Tuning a minibinder against a bacterial cupin

The target is a bacterial quercetin dioxygenase-like protein of the cupin family. Its site is a patch of strands and loops, with hydrophobic side chains bordered by exposed backbone and several glutamates.

Target sequence: MEAHNYDWQSVPREQVNETFVRQLITGGGVMLARLELKVGCVVPVHSHHNEQVSTVLSGRIKFFLGERELILGPGETLVIPPHVSHGAEVLEDFVGFDIFNPPREDWINGSDAYLRK

The starting minibinder, 79 residues long: NNPRPFMTEREVSDLMTQLGFTLHLQERTGIMEPDDTRFARTVLRRLRRRQPVSEGDVARARRIVAKYERKWQAAGVIQ

A model of the two together, with the target as the first chain:
């Protein structure tokens, strides 16, 4: 319908677990997630139909991607195609973004059990 | 050319990802049984080198992944 502007300070912060905070802005075709992840945060191996773009503003994060295990730091970006399995561990307190196309419905409706207790 | 004709390339990549992640968590936690650790390492190495693995090896590797995913959850390592 109309363009909407957002201020991250005004977007609700969700504490997903002790080490994982996210804030979500969802458009019609894209979800932008701002993530704050503490060192030691582990994202279990999973896959989803959404294409994912992960970019690092600060910190360090290790991804597990089939043949590759790679570490991303500030200014680095990773594109994960639909259905590609990936897992991660945060190596230094992390701030960054995940972009999903289409939006992650499991993050919207809270059915993301693999991240929750 | 395909040393694992019973697996798609996606299935191979998924299993490598799962094994790499599982073994990484073993380094941090130490809770995997030694035989499971050795077997997982062997399968992962063979997959990454595009060497043959049997259907039985893959089935056992998948059971190891599932076993330790449950243990990581119980220990609070993952949610």
């Amino acid at each position: 319908m109309e363009a909407h502007n957002y201020d991250w300070q005004s977007v609700p912060r969700e504490q997903v677990n002790e080490t994982f905070v996210r804030q979500l802005i969802t458009g019609g075709g894209v979800m932008l997630a701002r993530l704050e992840l503490k060192v030691g945060c582990v994202v279990p191996v999973h896959s989803h139909h959404n294409e994912q773009v992960s970019t690092v503003l600060s910190g360090r994060i290790k991804f597990f991607l089939g043949e590759r295990e790679l570490i991303l730091g500030p200014g680095e970006t990773l594109v994960i195609p639909p259905h590609v399995s990936h897992g991660a561990e945060v190596l230094e307190d992390f701030v960054g973004f995940d972009i999903f196309n289409p939006p992650r419905e499991d993050w919207i409706n809270g059915s993301d059990a693999y991240l929750r207790k | 050319n395909n040393p694992r004709p019973f697996m798609t390339e996606r299935e191979v990549s998924d299993l490598m990802t799962q094994l790499g992640f599982t073994l990484h968590l073993q380094e941090r936690t130490g809770i995997m049984e030694p035989d499971d650790t050795r077997f997982a390492r062997t399968v992962l190495r063979r997959l990454r080198r595009r060497q043959p693995v049997s259907e039985g090896d893959v089935a056992r590797a998948r059971r190891i992944v599932a076993k330790y995913e449950r243990k990581w959850q119980a220990a609070g390592v993952i949610q």

The binder's first helix lies across target V42, P44, V45 and F64, while binder arginines pair with target E67, E69 and E89. All structures and outcomes here are computed, and none has been checked by experiment. Each mutant is made from the current lead, initially the starting design, and compared with it. Residues are the binder's unless marked as the target's.

We begin with S13N, in the first helix, where serine grazes target G66. Predicted affinity is essentially unchanged, so the lead stays. Asparagine reaches target L65, G66, E67, V84 and S85, but probably too lightly to add much.

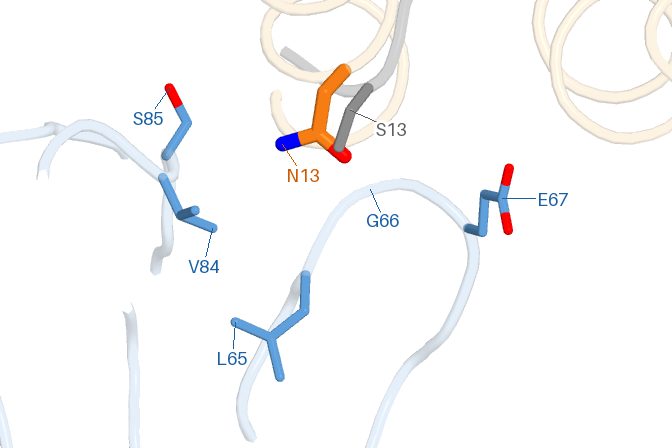
S13N beside target L65, G66, E67, V84 and S85, with the old side chain gray, the new one orange and target residues blue. In every panel, a dashed line is a polar contact in that particular model; some don't hold up in repeat predictions, and the text doesn't count them.

L25K replaces a first-helix leucine that has no lasting target contact. Computed binding goes down sharply, and the mutant cannot be placed reliably on the target. Lost contacts do not explain this, though a charge near target V42 may be costly.

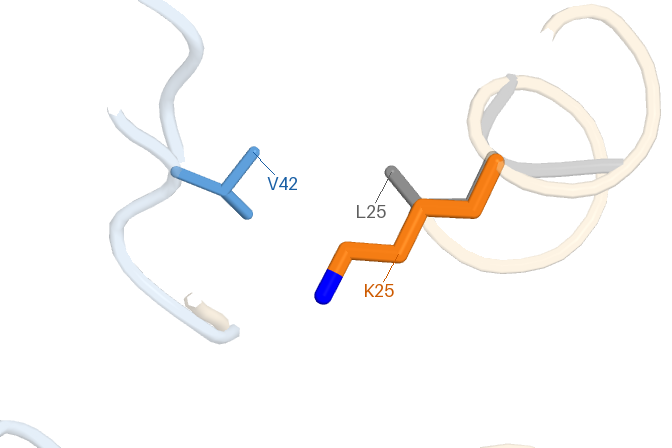
L25K overlaid on the lead's pose, with target V42.

R10H+D14Q+G20V alters the first helix, where R10 rests against target H83, D14 hydrogen-bonds to target S85, and G20 skims target F64 and E69. The mutant ranks lower, and its placement is uncertain. Valine may crowd the space glycine leaves, but either other change could be responsible.

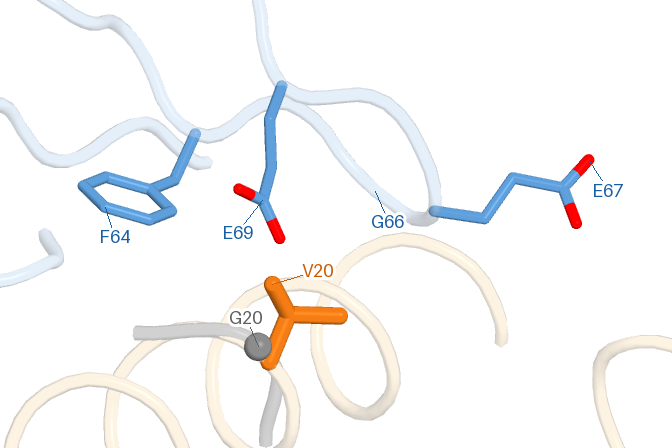
G20V with target F64, G66, E67 and E69.

In D14T+G56A+V77I, the aspartate bonded to target S85 changes along with a third-helix glycine outside the interface and a loop valine brushing target V42. Predicted affinity increases, and this becomes the current lead. Threonine keeps the hydrogen bond, and the other two positions contact the target no more than before. Removing a charge at the interface may help, as may alanine's preference for helices, but their shares cannot be separated.

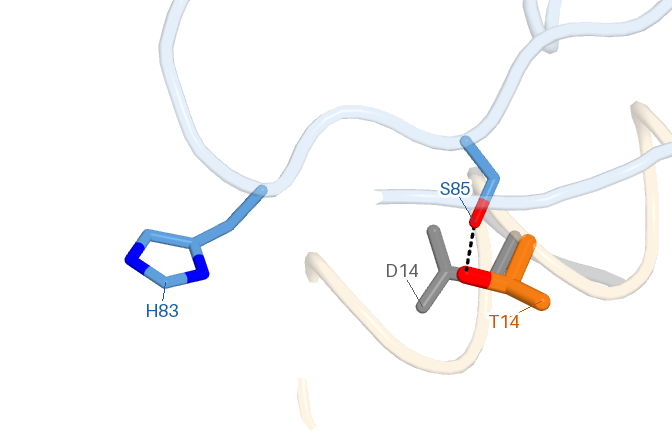
D14T with target H83 and S85.

Q18W+L25K replaces a first-helix glutamine lying against target V45 and a leucine that now grazes target E89. Predicted binding is much weaker, with no dependable bound arrangement. L25K was already very damaging alone, so we learn little about tryptophan.

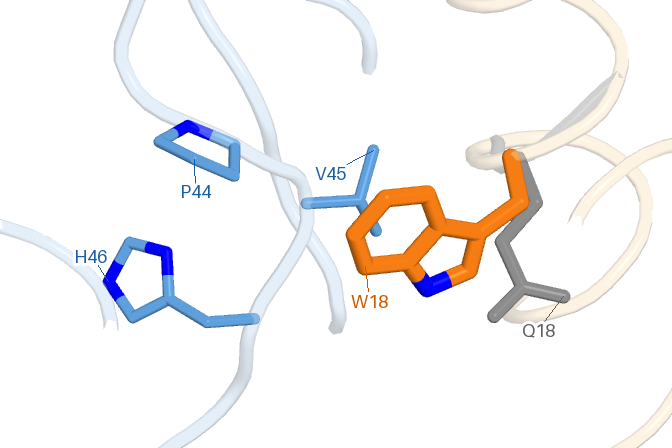
Q18W overlaid on the lead's pose, with target P44, V45 and H46.

A59R changes a third-helix alanine that does not engage the target. Computed binding holds about level, and the change is not kept. Arginine finds no target partner either, which probably explains the indifference.

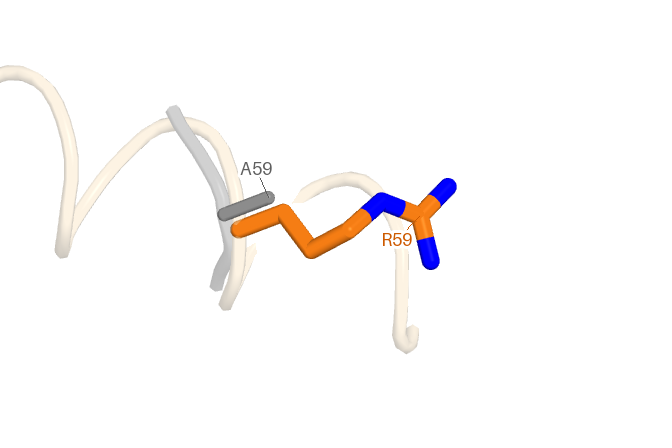
A59R, with no target residue near enough to draw.

M32Y changes a loop methionine, also outside the interface. The mutant outperforms the lead in silico and replaces it. Tyrosine makes no persistent target contact, but the terminal Q79 gains contact with target L115 and R116. Any benefit therefore seems indirect, perhaps through the way the binder's tail settles.

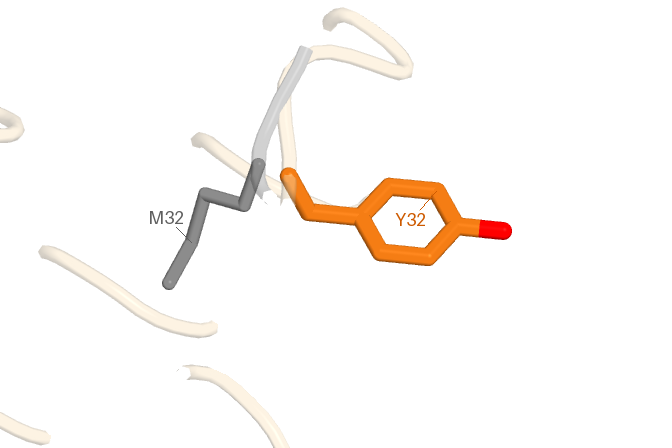
M32Y, with no target residue within drawing range.

R10L+R28Q removes two first-helix arginines, one against target H83 and the other salt-bridged to target E89. It ranks about the same, and the lead stands. Leucine touches target H83 and V84, while glutamine lets go of the target. Either the salt bridge matters little or the leucine compensates for its loss.

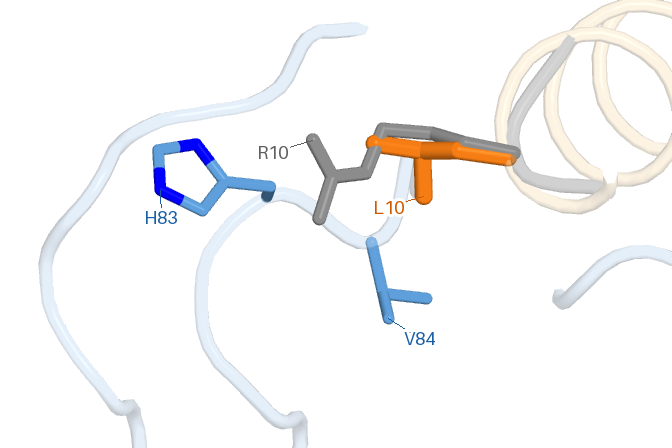
R10L with target H83 and V84.

Consider F21Y+H24V+R50H. In the first helix, F21 covers target V42, P44, V45 and F64, and H24 touches target F64 while hydrogen-bonding to target E89. Loop residue R50 has no stable partner in this lead. Predicted affinity decreases steeply, and no trustworthy pose emerges. Tyrosine may bury a hydroxyl in a hydrophobic patch, and valine's side chain cannot supply histidine's hydrogen bond, but neither effect is isolated.

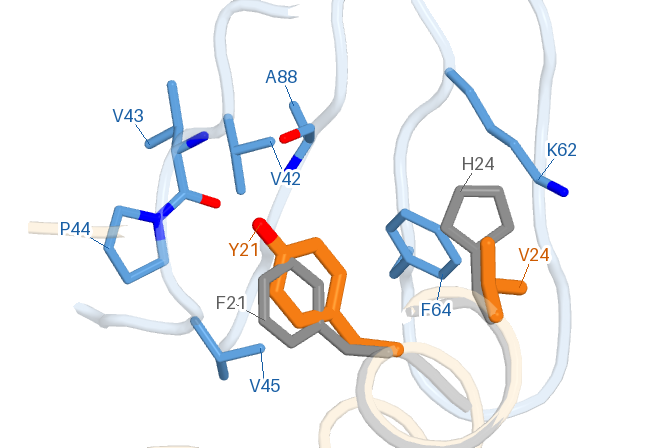
F21Y+H24V overlaid on the lead's pose, with target V42, V43, P44, V45, K62, F64 and A88.

R50P+I78V changes that same arginine and a tail isoleucine resting on target V42 and P44. The mutant underperforms in silico. Valine keeps both partners and proline has none, but second-helix R48 loses its hydrogen bond to the backbone of target G66. Proline may distort the nearby loop, or the smaller valine may fit less snugly.

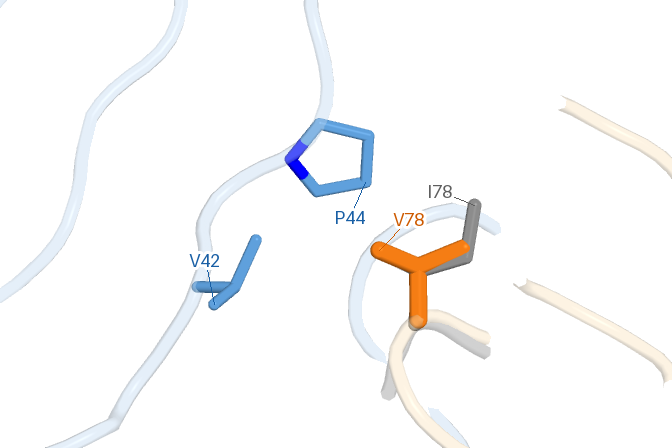
I78V with target V42 and P44.

F21W+H24V+I78Q changes the phenylalanine on the hydrophobic patch, the histidine bonded to target E89 and the isoleucine on target V42 and P44. Computed binding goes far down, leaving the pose unresolved. Tryptophan may be too bulky and glutamine too polar, although H24V, shared with an earlier large loss, could be enough.

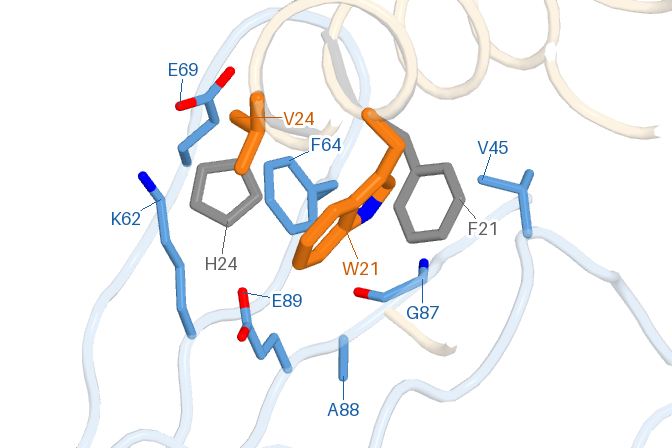
F21W+H24V overlaid on the lead's pose, with target V45, K62, F64, E69, G87, A88 and E89.

R4Y+S13N replaces a loop arginine free of the target and the serine grazing target G66. Predicted binding is stronger, and both changes carry forward. Y4 stays off the target, while N13 again brushes the target loops around G66 and S85. Since S13N alone was neutral in the starting design, the tyrosine or the combination may matter, but the contacts offer no clear explanation.

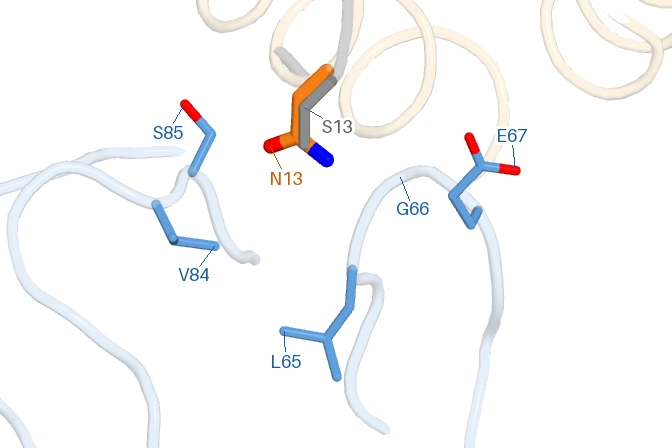
S13N with target L65, G66, E67, V84 and S85.

Next is T17N+Q79E. T17, in the first helix, nestles among target V45, F64, S85 and H86 and hydrogen-bonds to the backbone of target G66. Q79 lies against target N17, L115, R116 and K117. This mutant ranks far lower and has no reliable placement. Threonine offers both a methyl group and a hydroxyl, a pairing asparagine probably cannot imitate here, though the added charge on the tail may contribute too.

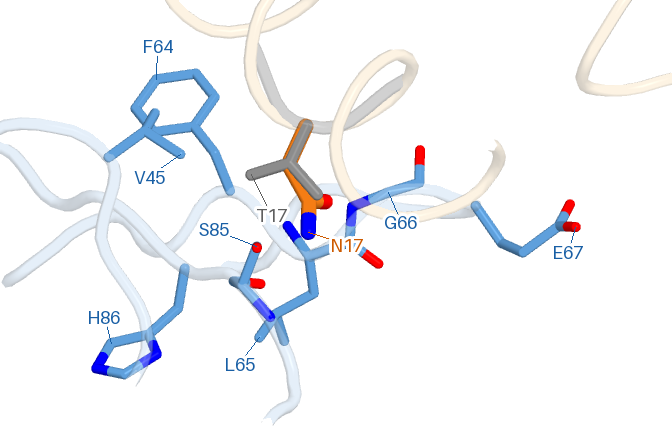
T17N overlaid on the lead's pose, with target V45, F64, L65, G66, E67, S85 and H86.

E9R+G20A+W72F changes the glycine skimming target F64 and E69, plus noncontacting residues in the first and third helices. Computed binding goes up, giving a new lead. A20 still touches only lightly, and R9 and F72 remain outside the interface. H24 shifts its packing from target K62 to target E89, R28 gains a hydrogen bond to the backbone of target G40, and I77 loses contact with target V42. Alanine may steady the helix and E9R may suit the acidic site, but no single change can claim the gain.

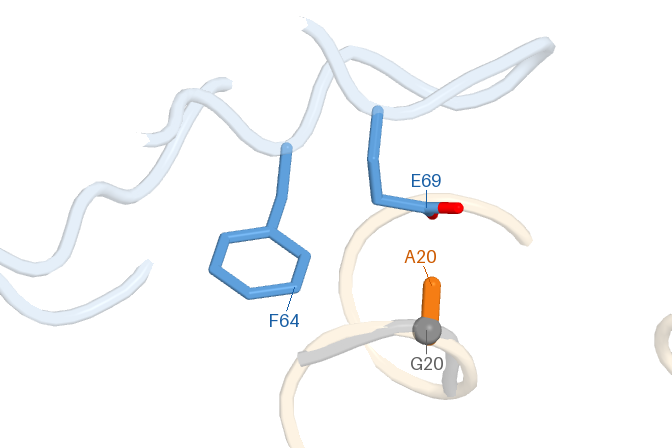
G20A with target F64 and E69.

In R10S+T14N+M16N, all on the first helix, the arginine touches target H83, the threonine bonds to target S85, and the methionine lies along target G66 and E67. Predicted affinity decreases greatly. Both asparagines retain the old contacts, but serine hardly reaches target H83. Farther along, F21 loses target V43, H24 its packing against target E89, and R28 its bond to target G40. These small polar replacements may collectively seat the helix less well.

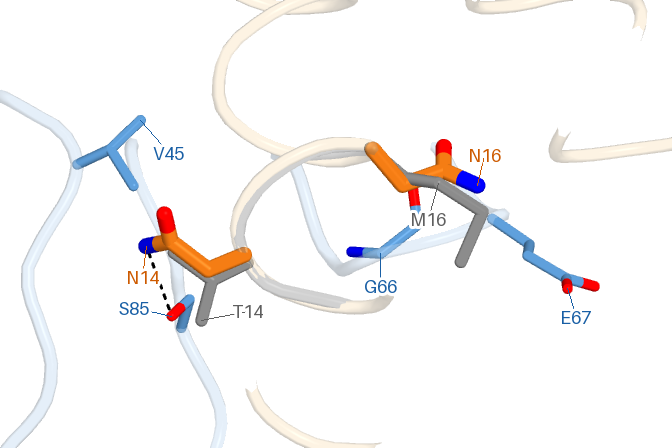
M16N+T14N with target V45, G66, E67 and S85.

T14L+Q18V+H24F puts hydrophobic side chains where threonine bonds to target S85, glutamine meets target V45, and histidine contacts target F64 and E89. It underperforms heavily in silico, with no convincing docked structure. Neither leucine nor phenylalanine can form the old side-chain hydrogen bonds, a plausible cause.

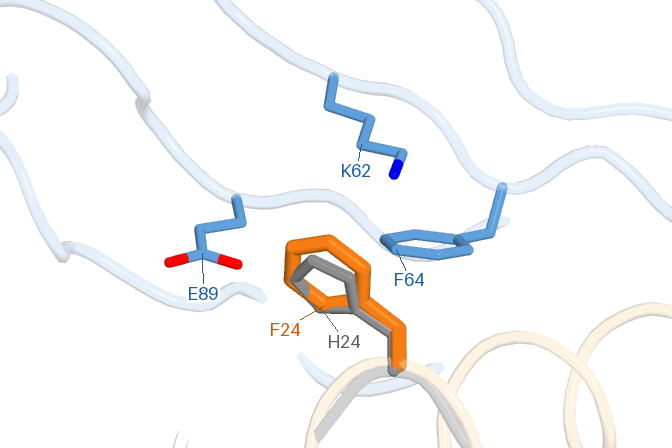
H24F overlaid on the lead's pose, with target K62, F64 and E89.

Y4W+T14D+H24N changes the noncontacting tyrosine and the hydrogen-bond partners of target S85 and E89. Predicted binding is weaker. W4 stays clear, and D14 bonds to target S85 but no longer nestles against it. N24 touches target F64 and bonds to target K62 and E89, without histidine's packing against the latter. R50 loses the salt bridge to target E67 that it makes in the current lead. Keeping the hydrogen bonds may preserve the pose while looser packing exacts a cost.

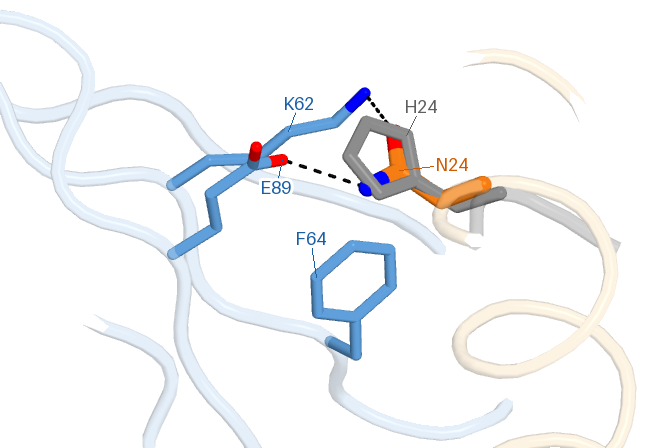
H24N with target K62, F64 and E89.

M16L+Q79F replaces the methionine along target G66 and E67 and the glutamine against target L115, R116 and K117. The mutant ranks lower. Both positions keep their partners, and phenylalanine adds target N17, but R48 loses a hydrogen bond to the backbone of target E67. That loss may outweigh the extra contact.

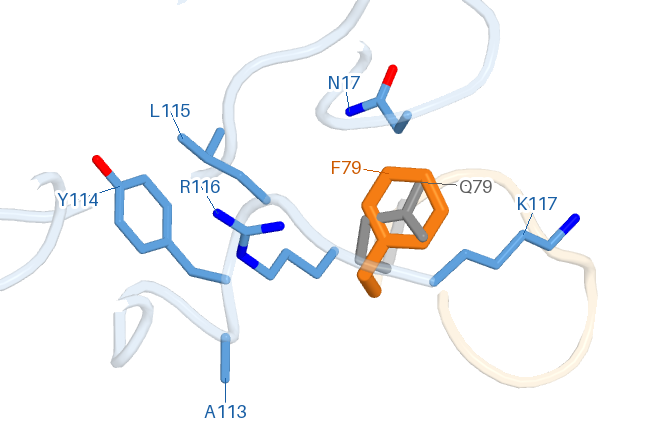
Q79F with target N17, A113, Y114, L115, R116 and K117.

A20I+H24K changes the alanine grazing target F64 and E69 and the histidine against target F64 and E89. Computed binding goes down markedly, and the binder's position is uncertain. Isoleucine may be too large for the gap, and flexible lysine, despite a charge suited to glutamate, may substitute poorly for a flat ring.

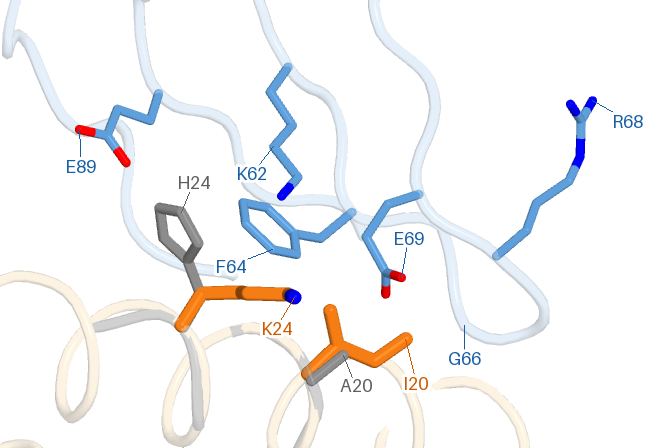
H24K+A20I overlaid on the lead's pose, with target K62, F64, G66, R68, E69 and E89.

The best design overall is the lead reached with E9R+G20A+W72F. It ranks far higher than the start and carries R4Y+E9R+S13N+D14T+G20A+M32Y+G56A+W72F+V77I.

Its sequence: NNPYPFMTRREVNTLMTQLAFTLHLQERTGIYEPDDTRFARTVLRRLRRRQPVSEADVARARRIVAKYERKFQAAGIIQ

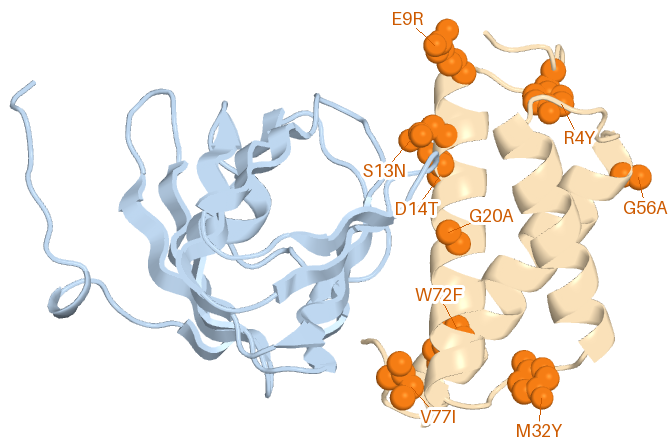
The final complex, with the target pale blue, the binder pale orange and side chains that differ from the start as orange spheres.

For this target, the predictions favor a helix with a hydrophobic center and compact hydrogen-bonding neighbors. F21 covers target V42 through V45 and F64, supported by Q18, L25 and the tail's I78. T17 combines packing with a bond to the backbone of target G66, T14 bonds to target S85, and H24 offers a ring to target F64 and a hydrogen bond to target E89. At the rim, R10 meets target H83, M16 follows target G66 and E67, and Q79 meets the target's C-terminus. R28, R48 and R50 pair with the target's glutamates, though R28 appears replaceable in the company of R10L.

The predictions disfavor lysine at position 25 most clearly. With less certainty, because the changes came in groups, they favor keeping position 20 small, retaining T17, F21 and H24, and preserving R48's bonds to the target backbone. They also leave room for gains away from the contact surface, as tyrosine at position 32 shows.